# Mutating a nanobody against a Caudoviricetes coil containing protein

The target is a coil containing protein from an unclassified Caudoviricetes virus.

Target sequence: MSNQNIKNSLMGTQEGFNLAKDILLRFEDGNRTCEGIKTFTHNNQNRIKLKRLIYNPSEWIFEWLWDFKFIEPIYKNKVPQTRTAFRMTTDIDEAVTRLTYLTTKTGLTP

Starting nanobody binder, numbered sequentially along its chain: DVQLQASGGGSVQAGGSLRLSCVASQNVSDFQWMGWYRQVPGSQRERVALIIDDKIKYAGSVEGRFTISRDNAKNSIYLQMNNLKPEDSAVYYCRAGNVGPYWGQGTQVTVSS

Predicted starting complex, target first:
């Protein structure tokens, strides 16, 4: 809850949008975990500057993608953790179209 | 309104080549993704090739034989299809998107044994 404004601010930036696309593209080769995505983005030094802060936003973008139903946990009988496997809810072309629409046209309401 | 028109289909013998073209009514650089899809009657459409941010993905059945490309000056994307097989026979469609998806009209490809 307290992080929702930061997640929305990230997704309003080109860098946040691009990182979200990169994360979604990782799912083209299989299911992913938050921990795996964090490791991928850390090794690639994906950092975003927001109001003089530099941080690795991958966990927050992963959560934003989950909040907006781009991804979902494969097994829904437990509270998801960082090693819970997720899958995309749609094909990548549909996901990128919807991502573009949400971040440019309608504001960031799930 | 974005319009996409696919062309270049035809009949060819197995082992042959065809090049499909898709012309867009806007700059192709404005799309977030572009791709080629195909459909055999009675089946769902299959994604054949996709470009997102200069990353290219192919269906496993066409990798090594098909090449997607774009030419921004001509507002076009292409599918070069080499070493064609009878199972490649289908109606081919181009598709692209930004805030909404757009479809082109199909072009028939027929590969004879």
């Amino acid at each position: 809850m307290s992080n929702q404004n930061i997640k929305n601010s990230l997704m309003g930036t080109q860098e946040g949008f691009n990182l979200a696309k990169d994360i979604l593209l990782r799912f083209e080769d299989g299911n992913r975990t938050c921990e795996g995505i964090k490791t991928f983005t850390h090794n690639n030094q994906n950092r975003i500057k927001l109001k003089r802060l530099i941080y690795n936003p991958s966990e927050w973008i992963f959560e934003w993608l989950w909040d907006f139903k781009f991804i979902e946990p494969i097994y829904k009988n437990k509270v998801p953790q960082t090693r819970t496997a997720f899958r995309m809810t749609t094909d990548i072309d549909e996901a990128v179209t919807r991502l573009t629409y949400l971040t440019t046209k309608t504001g960031l309401t799930p | 309104d974005v319009q996409l028109q696919a062309s270049g289909g035809g009949s060819v013998q197995a082992g042959g080549s065809l090049r499909l073209s898709c012309v867009a009514s806007q700059n192709v650089s404005d799309f977030q993704w572009m791709g080629w899809y195909r459909q055999v009657p009675g089946s769902q459409r299959e994604r054949v090739a996709l470009i997102i941010d200069d990353k290219i993905k192919y269906a496993g059945s066409v990798e090594g034989r098909f090449t997607i490309s774009r030419d921004n000056a001509k507002n076009s994307i292409y599918l070069q299809m080499n070493n064609l097989k009878p199972e490649d026979s289908a109606v081919y469609y181009c598709r692209a998107g930004n805030v909404g998806p757009y479809w082109g009209q199909g072009t028939q490809v027929t590969v004879s044994s």

All structures and binding outcomes here are computed predictions, not measurements.

## Around target D93 and T97

Q: Binder R95, in CDR3, forms a salt bridge with target D93. Does R95V give better predicted affinity than the parent sequence has?

A: No, much poorer predicted affinity. The model finds no reliable bound arrangement. Valine is short and uncharged, so losing the salt bridge is the likely cause.

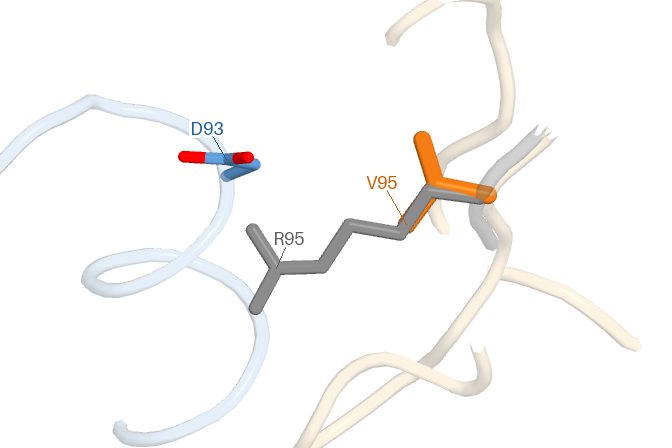
R95V beside target D93, overlaid on the parent's pose, with the old side chain gray, the new one orange and target residues blue. Only one of the repeated predictions is pictured each time, with dashes for its possible hydrogen bonds; the text counts only contacts that most of the models share.

Q: Binder L50, in CDR2, grazes target I92 and D93, and G100, in CDR3, grazes target T97. Is the L50V and G100N design predicted to bind more tightly or more loosely?

A: Far more loosely, in the model, with no dependable pose. Such light contacts do not explain the loss, and neither mutation can be singled out.

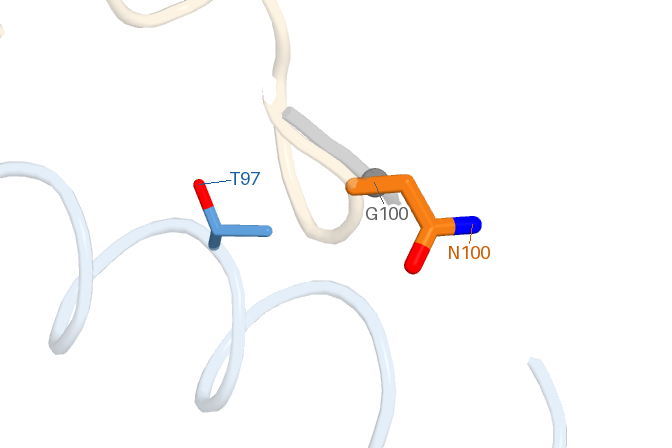
G100N near target T97, overlaid on the parent's pose.

Q: Binder W33, in CDR1, packs against target D93 and V96 and hydrogen bonds to T97 and the D93 backbone. Binder D53, in CDR2, pairs with target K21. Do W33R and D53Q together hurt predicted binding?

A: Yes, predicted binding suffers badly. The design cannot be placed with confidence. It gives up a broad aromatic surface and a charge pair, and either loss could matter.

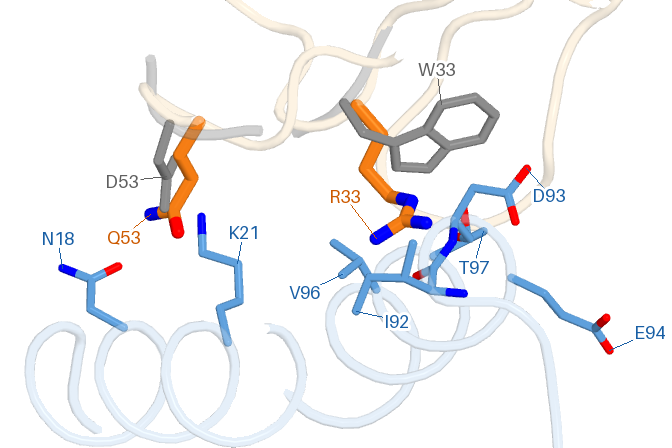
W33R and D53Q overlaid on the parent's pose, with target residues including K21, D93, V96 and T97.

Q: Returning to the salt bridge between binder R95 and target D93, how does R95K affect the modelled bound state?

A: The modelled bound state is stabilised. Lysine keeps the salt bridge, although binder V99 stops packing against target Y101. Set beside valine, this suggests that positive charge matters here; the contacts do not show why lysine beats arginine. R95K joins the parent sequence.

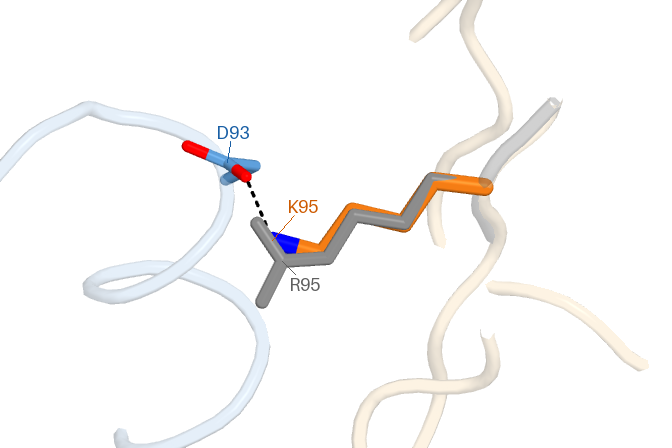
R95K beside target D93.

Q: Binder G97 and G100, both in CDR3, only brush target T97. With G97M and G100Y, is the binder expected to hold on as well as before?

A: No, it is expected to hold on far less well. No convincing complex emerges. Two large side chains in place of glycines might crowd or reshape the loop, but their effects cannot be separated.

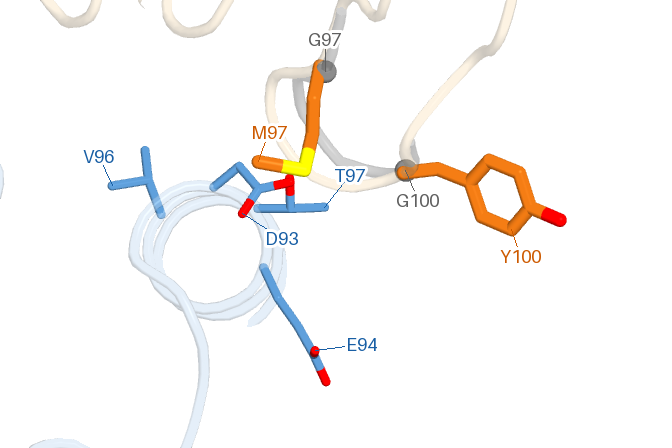
G97M and G100Y overlaid on the parent's pose, near target D93, E94, V96 and T97.

Q: Binder N98, in CDR3, lightly contacts target T97 and T100. Does predicted binding get worse or better with N98D?

A: Most likely neither. Aspartate is about the size of asparagine and makes the same faint contacts, apparently with no partner for its charge. The parent sequence keeps N98.

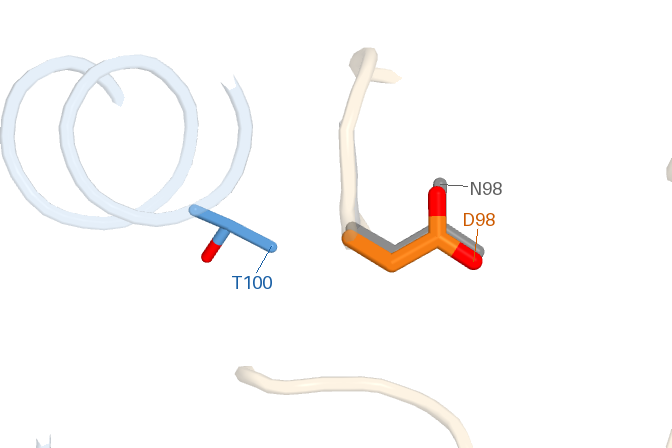
N98D near target T100.

## Along the helices, from target F17 to Y101

Q: Binder K55, in CDR2, forms a salt bridge with target D22 and packs against L25. Binder V99, in CDR3, skims target T97, T100 and Y101. Do K55Y and V99T give better predicted affinity?

A: Yes, better predicted affinity. Y55 gives up the salt bridge but lies against target L25 and E28, while T99 packs against target T100 and Y101. Binder K57 also switches its salt bridge from target D29 to E28. Closer packing at either site may account for the gain, so the credit is shared. Both mutations are carried forward.

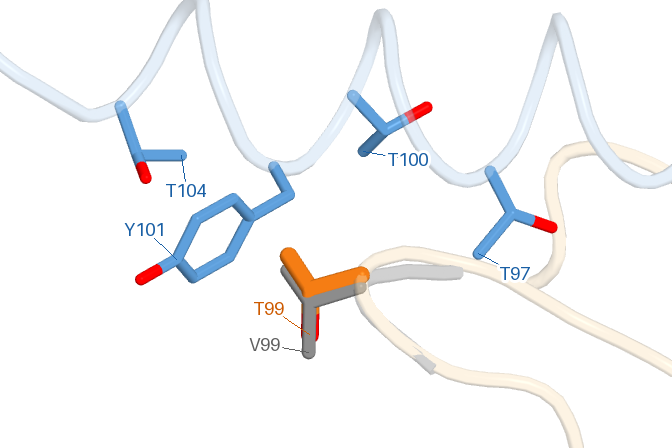
V99T beside target T97, T100, Y101 and T104.

Q: Binder W33 combines packing on target D93 and V96 with hydrogen bonds to D93 and T97. Is the W33Q design predicted to bind more tightly or more loosely?

A: Much more loosely, by prediction. Glutamine keeps the hydrogen bonds but loses the packing. Elsewhere, binder R47, L50 and I52 gain contacts with target D91, D93 and V96 respectively, and binder Q32 loses V96. Those gains do not compensate, which suggests that the tryptophan ring itself matters.

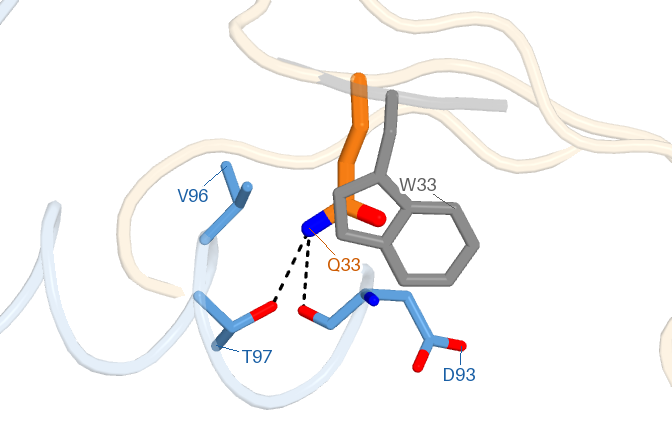
W33Q beside target D93, V96 and T97.

Q: Binder Q32, in CDR1, packs against target F17, V96 and T100 and hydrogen bonds to K21. Next to it, W33 engages target D93, V96 and T97. Do Q32Y and W33F hurt predicted binding?

A: Yes, predicted binding suffers heavily. Y32 still rests on target F17 and T100, and F33 on D93 and T97, but both lose V96 and their hydrogen bonds. Phenylalanine lacks tryptophan's ring NH, so aromatic bulk alone may be insufficient, though either mutation could be responsible.

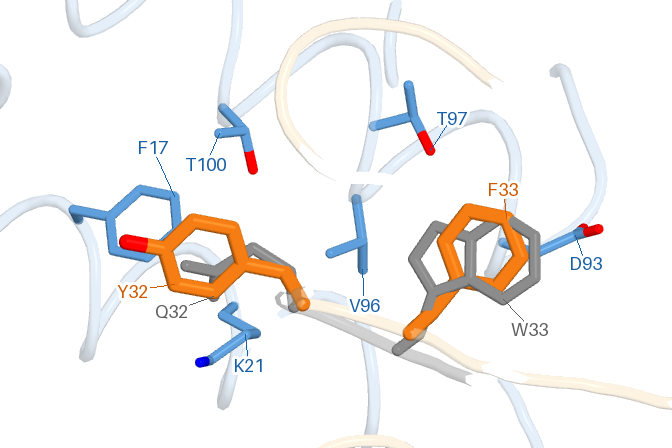
Q32Y and W33F with target F17, K21, D93, V96, T97 and T100.

Q: Binder Q32 reaches target F17, K21, V96 and T100, while binder T99 packs against target T100 and Y101. What do Q32Y and T99S do to the modelled bound state?

A: The modelled bound state is strongly destabilised, and its geometry is uncertain. Q32Y has now appeared in two poor designs, which casts suspicion on it without isolating it.

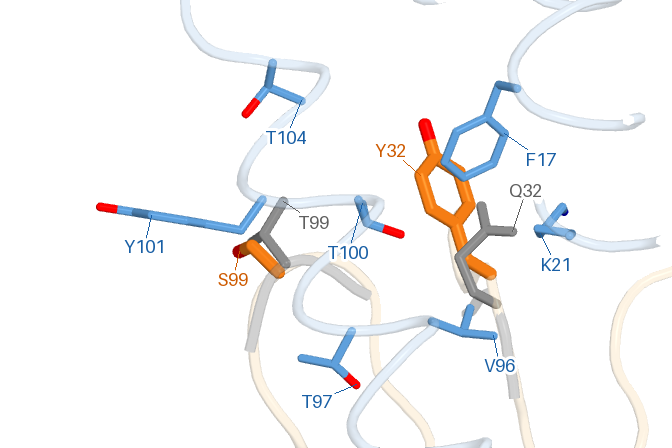
Q32Y and T99S with target residues including F17, K21, T100 and Y101.

Q: Binder W33 sits against target D93, V96 and T97, and binder L50 is at the fringe of target I92 and D93. With W33D and L50S, is the binder expected to hold on as well as before?

A: No, its predicted hold is far weaker. No trustworthy pose is found. Removing the ring and putting a negative charge near target D93 could explain this, though L50S may contribute.

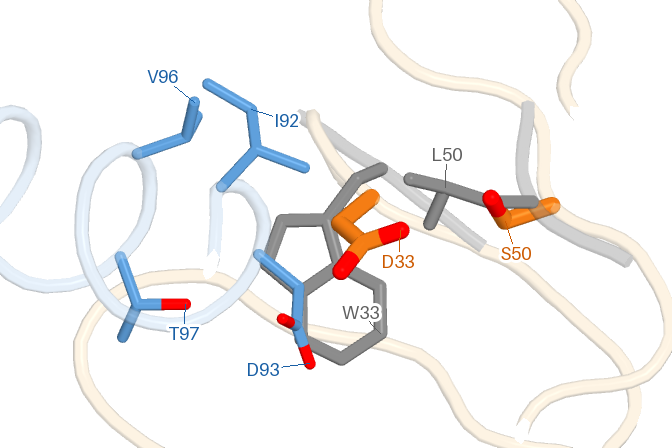
W33D and L50S overlaid on the parent's pose, near target I92, D93, V96 and T97.

Q: Binder D53 and K95 form salt bridges with target K21 and D93 respectively. Does predicted binding get worse or better with D53Y and K95R?

A: Much worse, most likely. The model settles on no clear complex. Arginine at 95 is less favored than lysine but supported a pose in the starting design, so losing the charge at 53 is the stronger suspect.

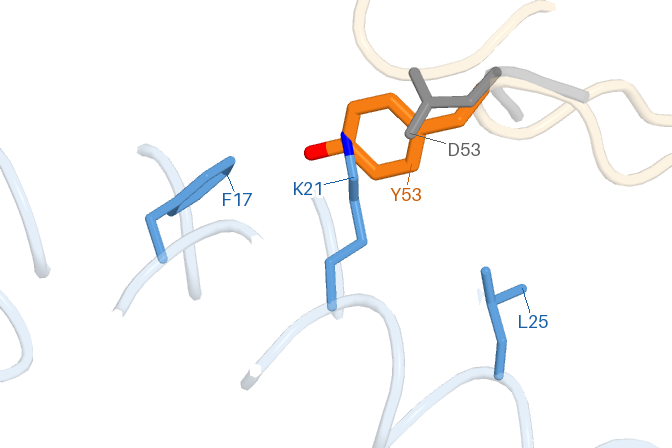
D53Y overlaid on the parent's pose, near target F17, K21 and L25.

## The loop edges and target K21

Q: Binder N98 brushes target V96, T97 and T100, and binder G100 brushes T97. Do N98D and G100D give better predicted affinity?

A: No, far poorer predicted affinity, without a reliable pose. N98D alone was neutral in an earlier parent sequence, which points toward G100D or the combination. The sparse contacts offer no mechanism.

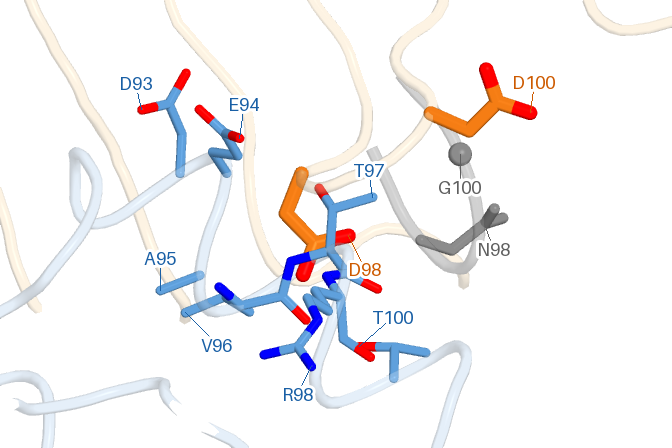
N98D and G100D overlaid on the parent's pose, with target residues including V96, T97 and T100.

Q: In CDR2, binder I52 packs against target I92, and Y55 against target L25 and E28. Is the I52Y and Y55R design predicted to bind more tightly or more loosely?

A: Far more loosely, according to the model, which cannot place it confidently. A larger residue at 52 and a charged one at 55 could each disturb packing on this partly hydrophobic patch.

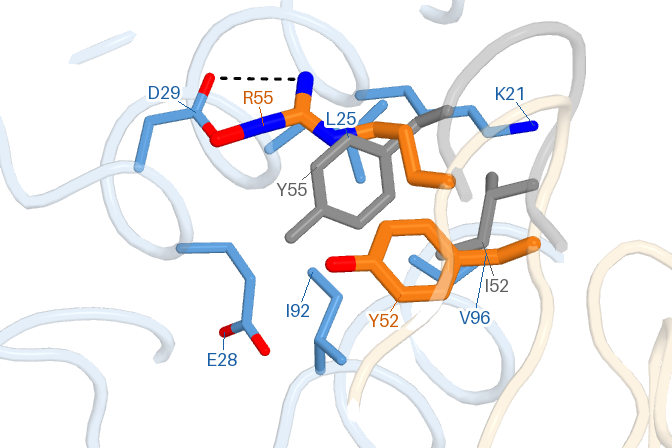
I52Y and Y55R with target residues including L25, E28 and I92.

Q: Binder G100 and P101, in CDR3, each make only glancing contact with target T97. Do G100E and P101S hurt predicted binding?

A: No, they are predicted to help. Both new residues still only graze T97, so the contacts do not explain the gain. Replacing glycine and proline may change the loop's preferred shape. Position 100 can evidently accept a side chain, even an acidic one, in this setting. Both mutations enter the parent sequence.

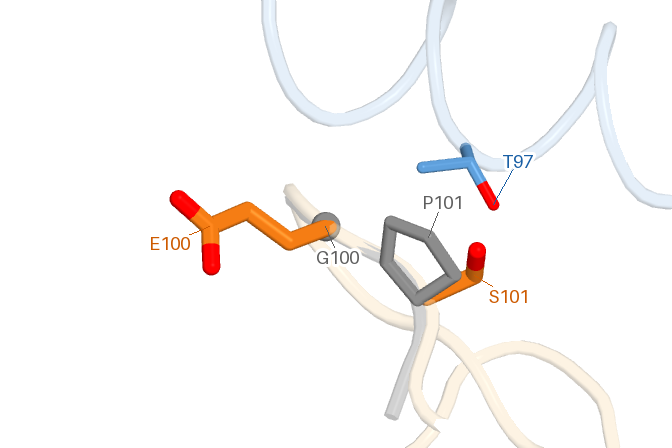
G100E and P101S near target T97.

Q: Binder T99 packs against target T100 and Y101. How does T99S alone affect the modelled bound state?

A: The modelled stability is essentially unaltered. Serine keeps both contacts, and binder I52 gains packing against target L25. Threonine's methyl group seems dispensable, which makes Q32Y the likelier culprit in their earlier pairing. The parent sequence retains T99.

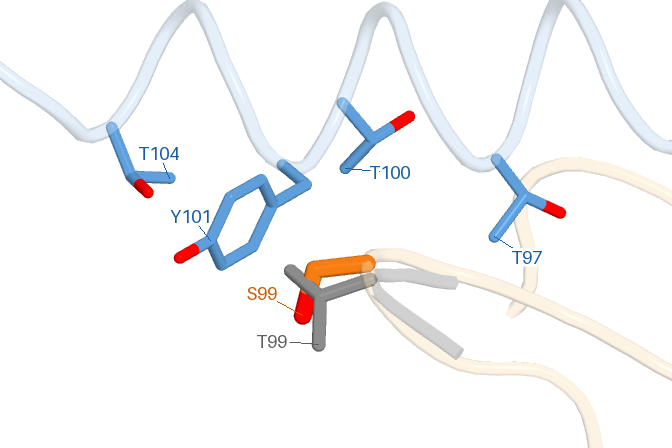
T99S beside target T97, T100, Y101 and T104.

Q: Binder L50 just reaches target I92, and binder S101 just reaches target T97. With L50I and S101R, is the binder expected to hold on as well as before?

A: No, the expected hold is much weaker, and no credible pose appears. The light contacts leave this unexplained. Every design changing L50 has fared badly, but always alongside another mutation.

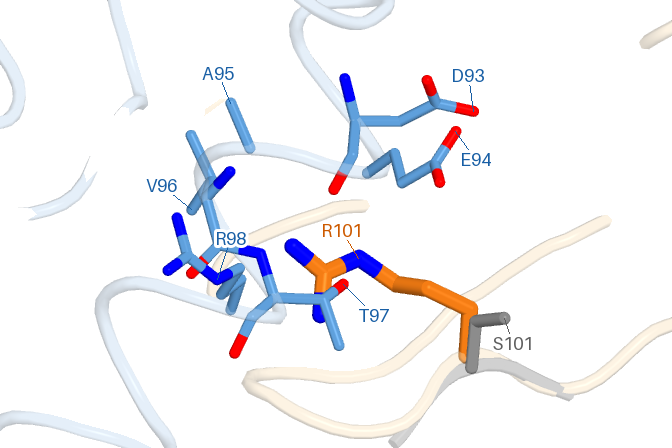
S101R overlaid on the parent's pose, with target residues including D93, E94, T97 and R98.

Q: Binder D53 pairs with target K21, and binder N98 skims target V96, T97 and T100. Does predicted binding get worse or better with D53L and N98Y?

A: Far worse, most likely. L53 packs against K21 and Y98 against target T100, but the salt bridge is gone. Packing seems a poor substitute for that charge pair, in keeping with the other replacements of D53, although none is tested alone.

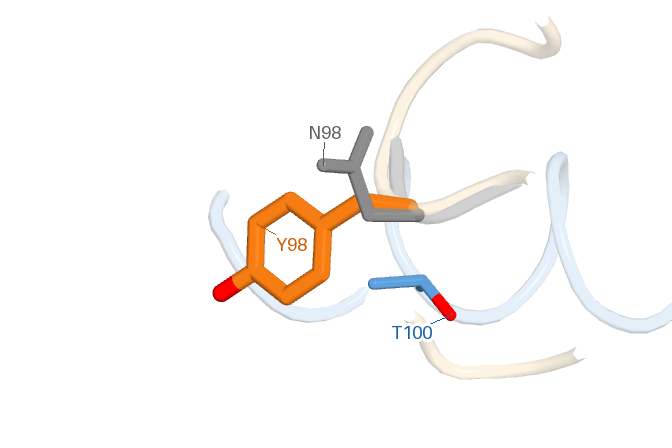
N98Y beside target T100.

Q: Binder Q32 packs against target F17 and T100 and hydrogen bonds to K21. Does Q32F give better predicted affinity?

A: No, much poorer predicted affinity. Phenylalanine preserves the packing but cannot make the hydrogen bond. Together with the Q32Y designs, this suggests that the site needs a flexible polar side chain able to reach K21.

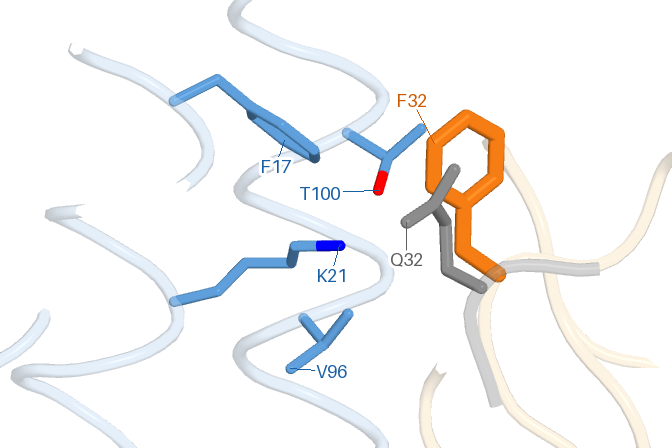
Q32F beside target F17, K21, V96 and T100.

## What this target wants from a binder

The best design carries K55Y, R95K, V99T, G100E and P101S. It is predicted to bind far better than the starting nanobody, with moderate confidence in the modelled interface.

Final sequence: DVQLQASGGGSVQAGGSLRLSCVASQNVSDFQWMGWYRQVPGSQRERVALIIDDYIKYAGSVEGRFTISRDNAKNSIYLQMNNLKPEDSAVYYCKAGNTESYWGQGTQVTVSS

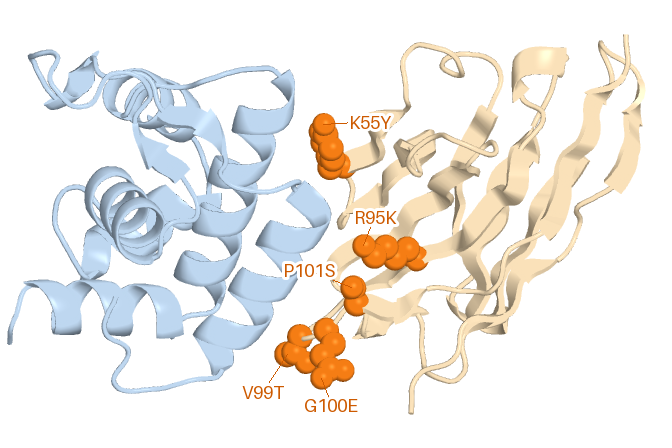
The final complex, with the target pale blue, the binder pale orange and side chains that differ from the start as orange spheres.

The predictions favor a core built around target D93. Binder W33 supplies both a broad ring and hydrogen bonding, framework Y37 adds a hydrogen bond, and position 95 supplies a positive charge, preferably from lysine. At target K21, they favor the hydrogen bond from binder Q32 and the salt bridge from binder D53, with I52 packing alongside.

Around this core, the favored design lays binder Y55 against target L25 and pairs binder R47 and K57 with target E28. A small hydroxyl-bearing residue at binder position 99, threonine or serine, suits target T100 and Y101. Binder E100 and S101 are favored as a pair, for reasons the contacts do not reveal.

The predictions argue against replacing binder W33, putting an aromatic ring at 32 or removing the charge at 95. Changes to binder D53, L50, I52 and G97 also look risky, though that evidence comes only from paired mutations. Above all, avoid trading the polar contacts with target K21 and D93 for hydrophobic packing alone.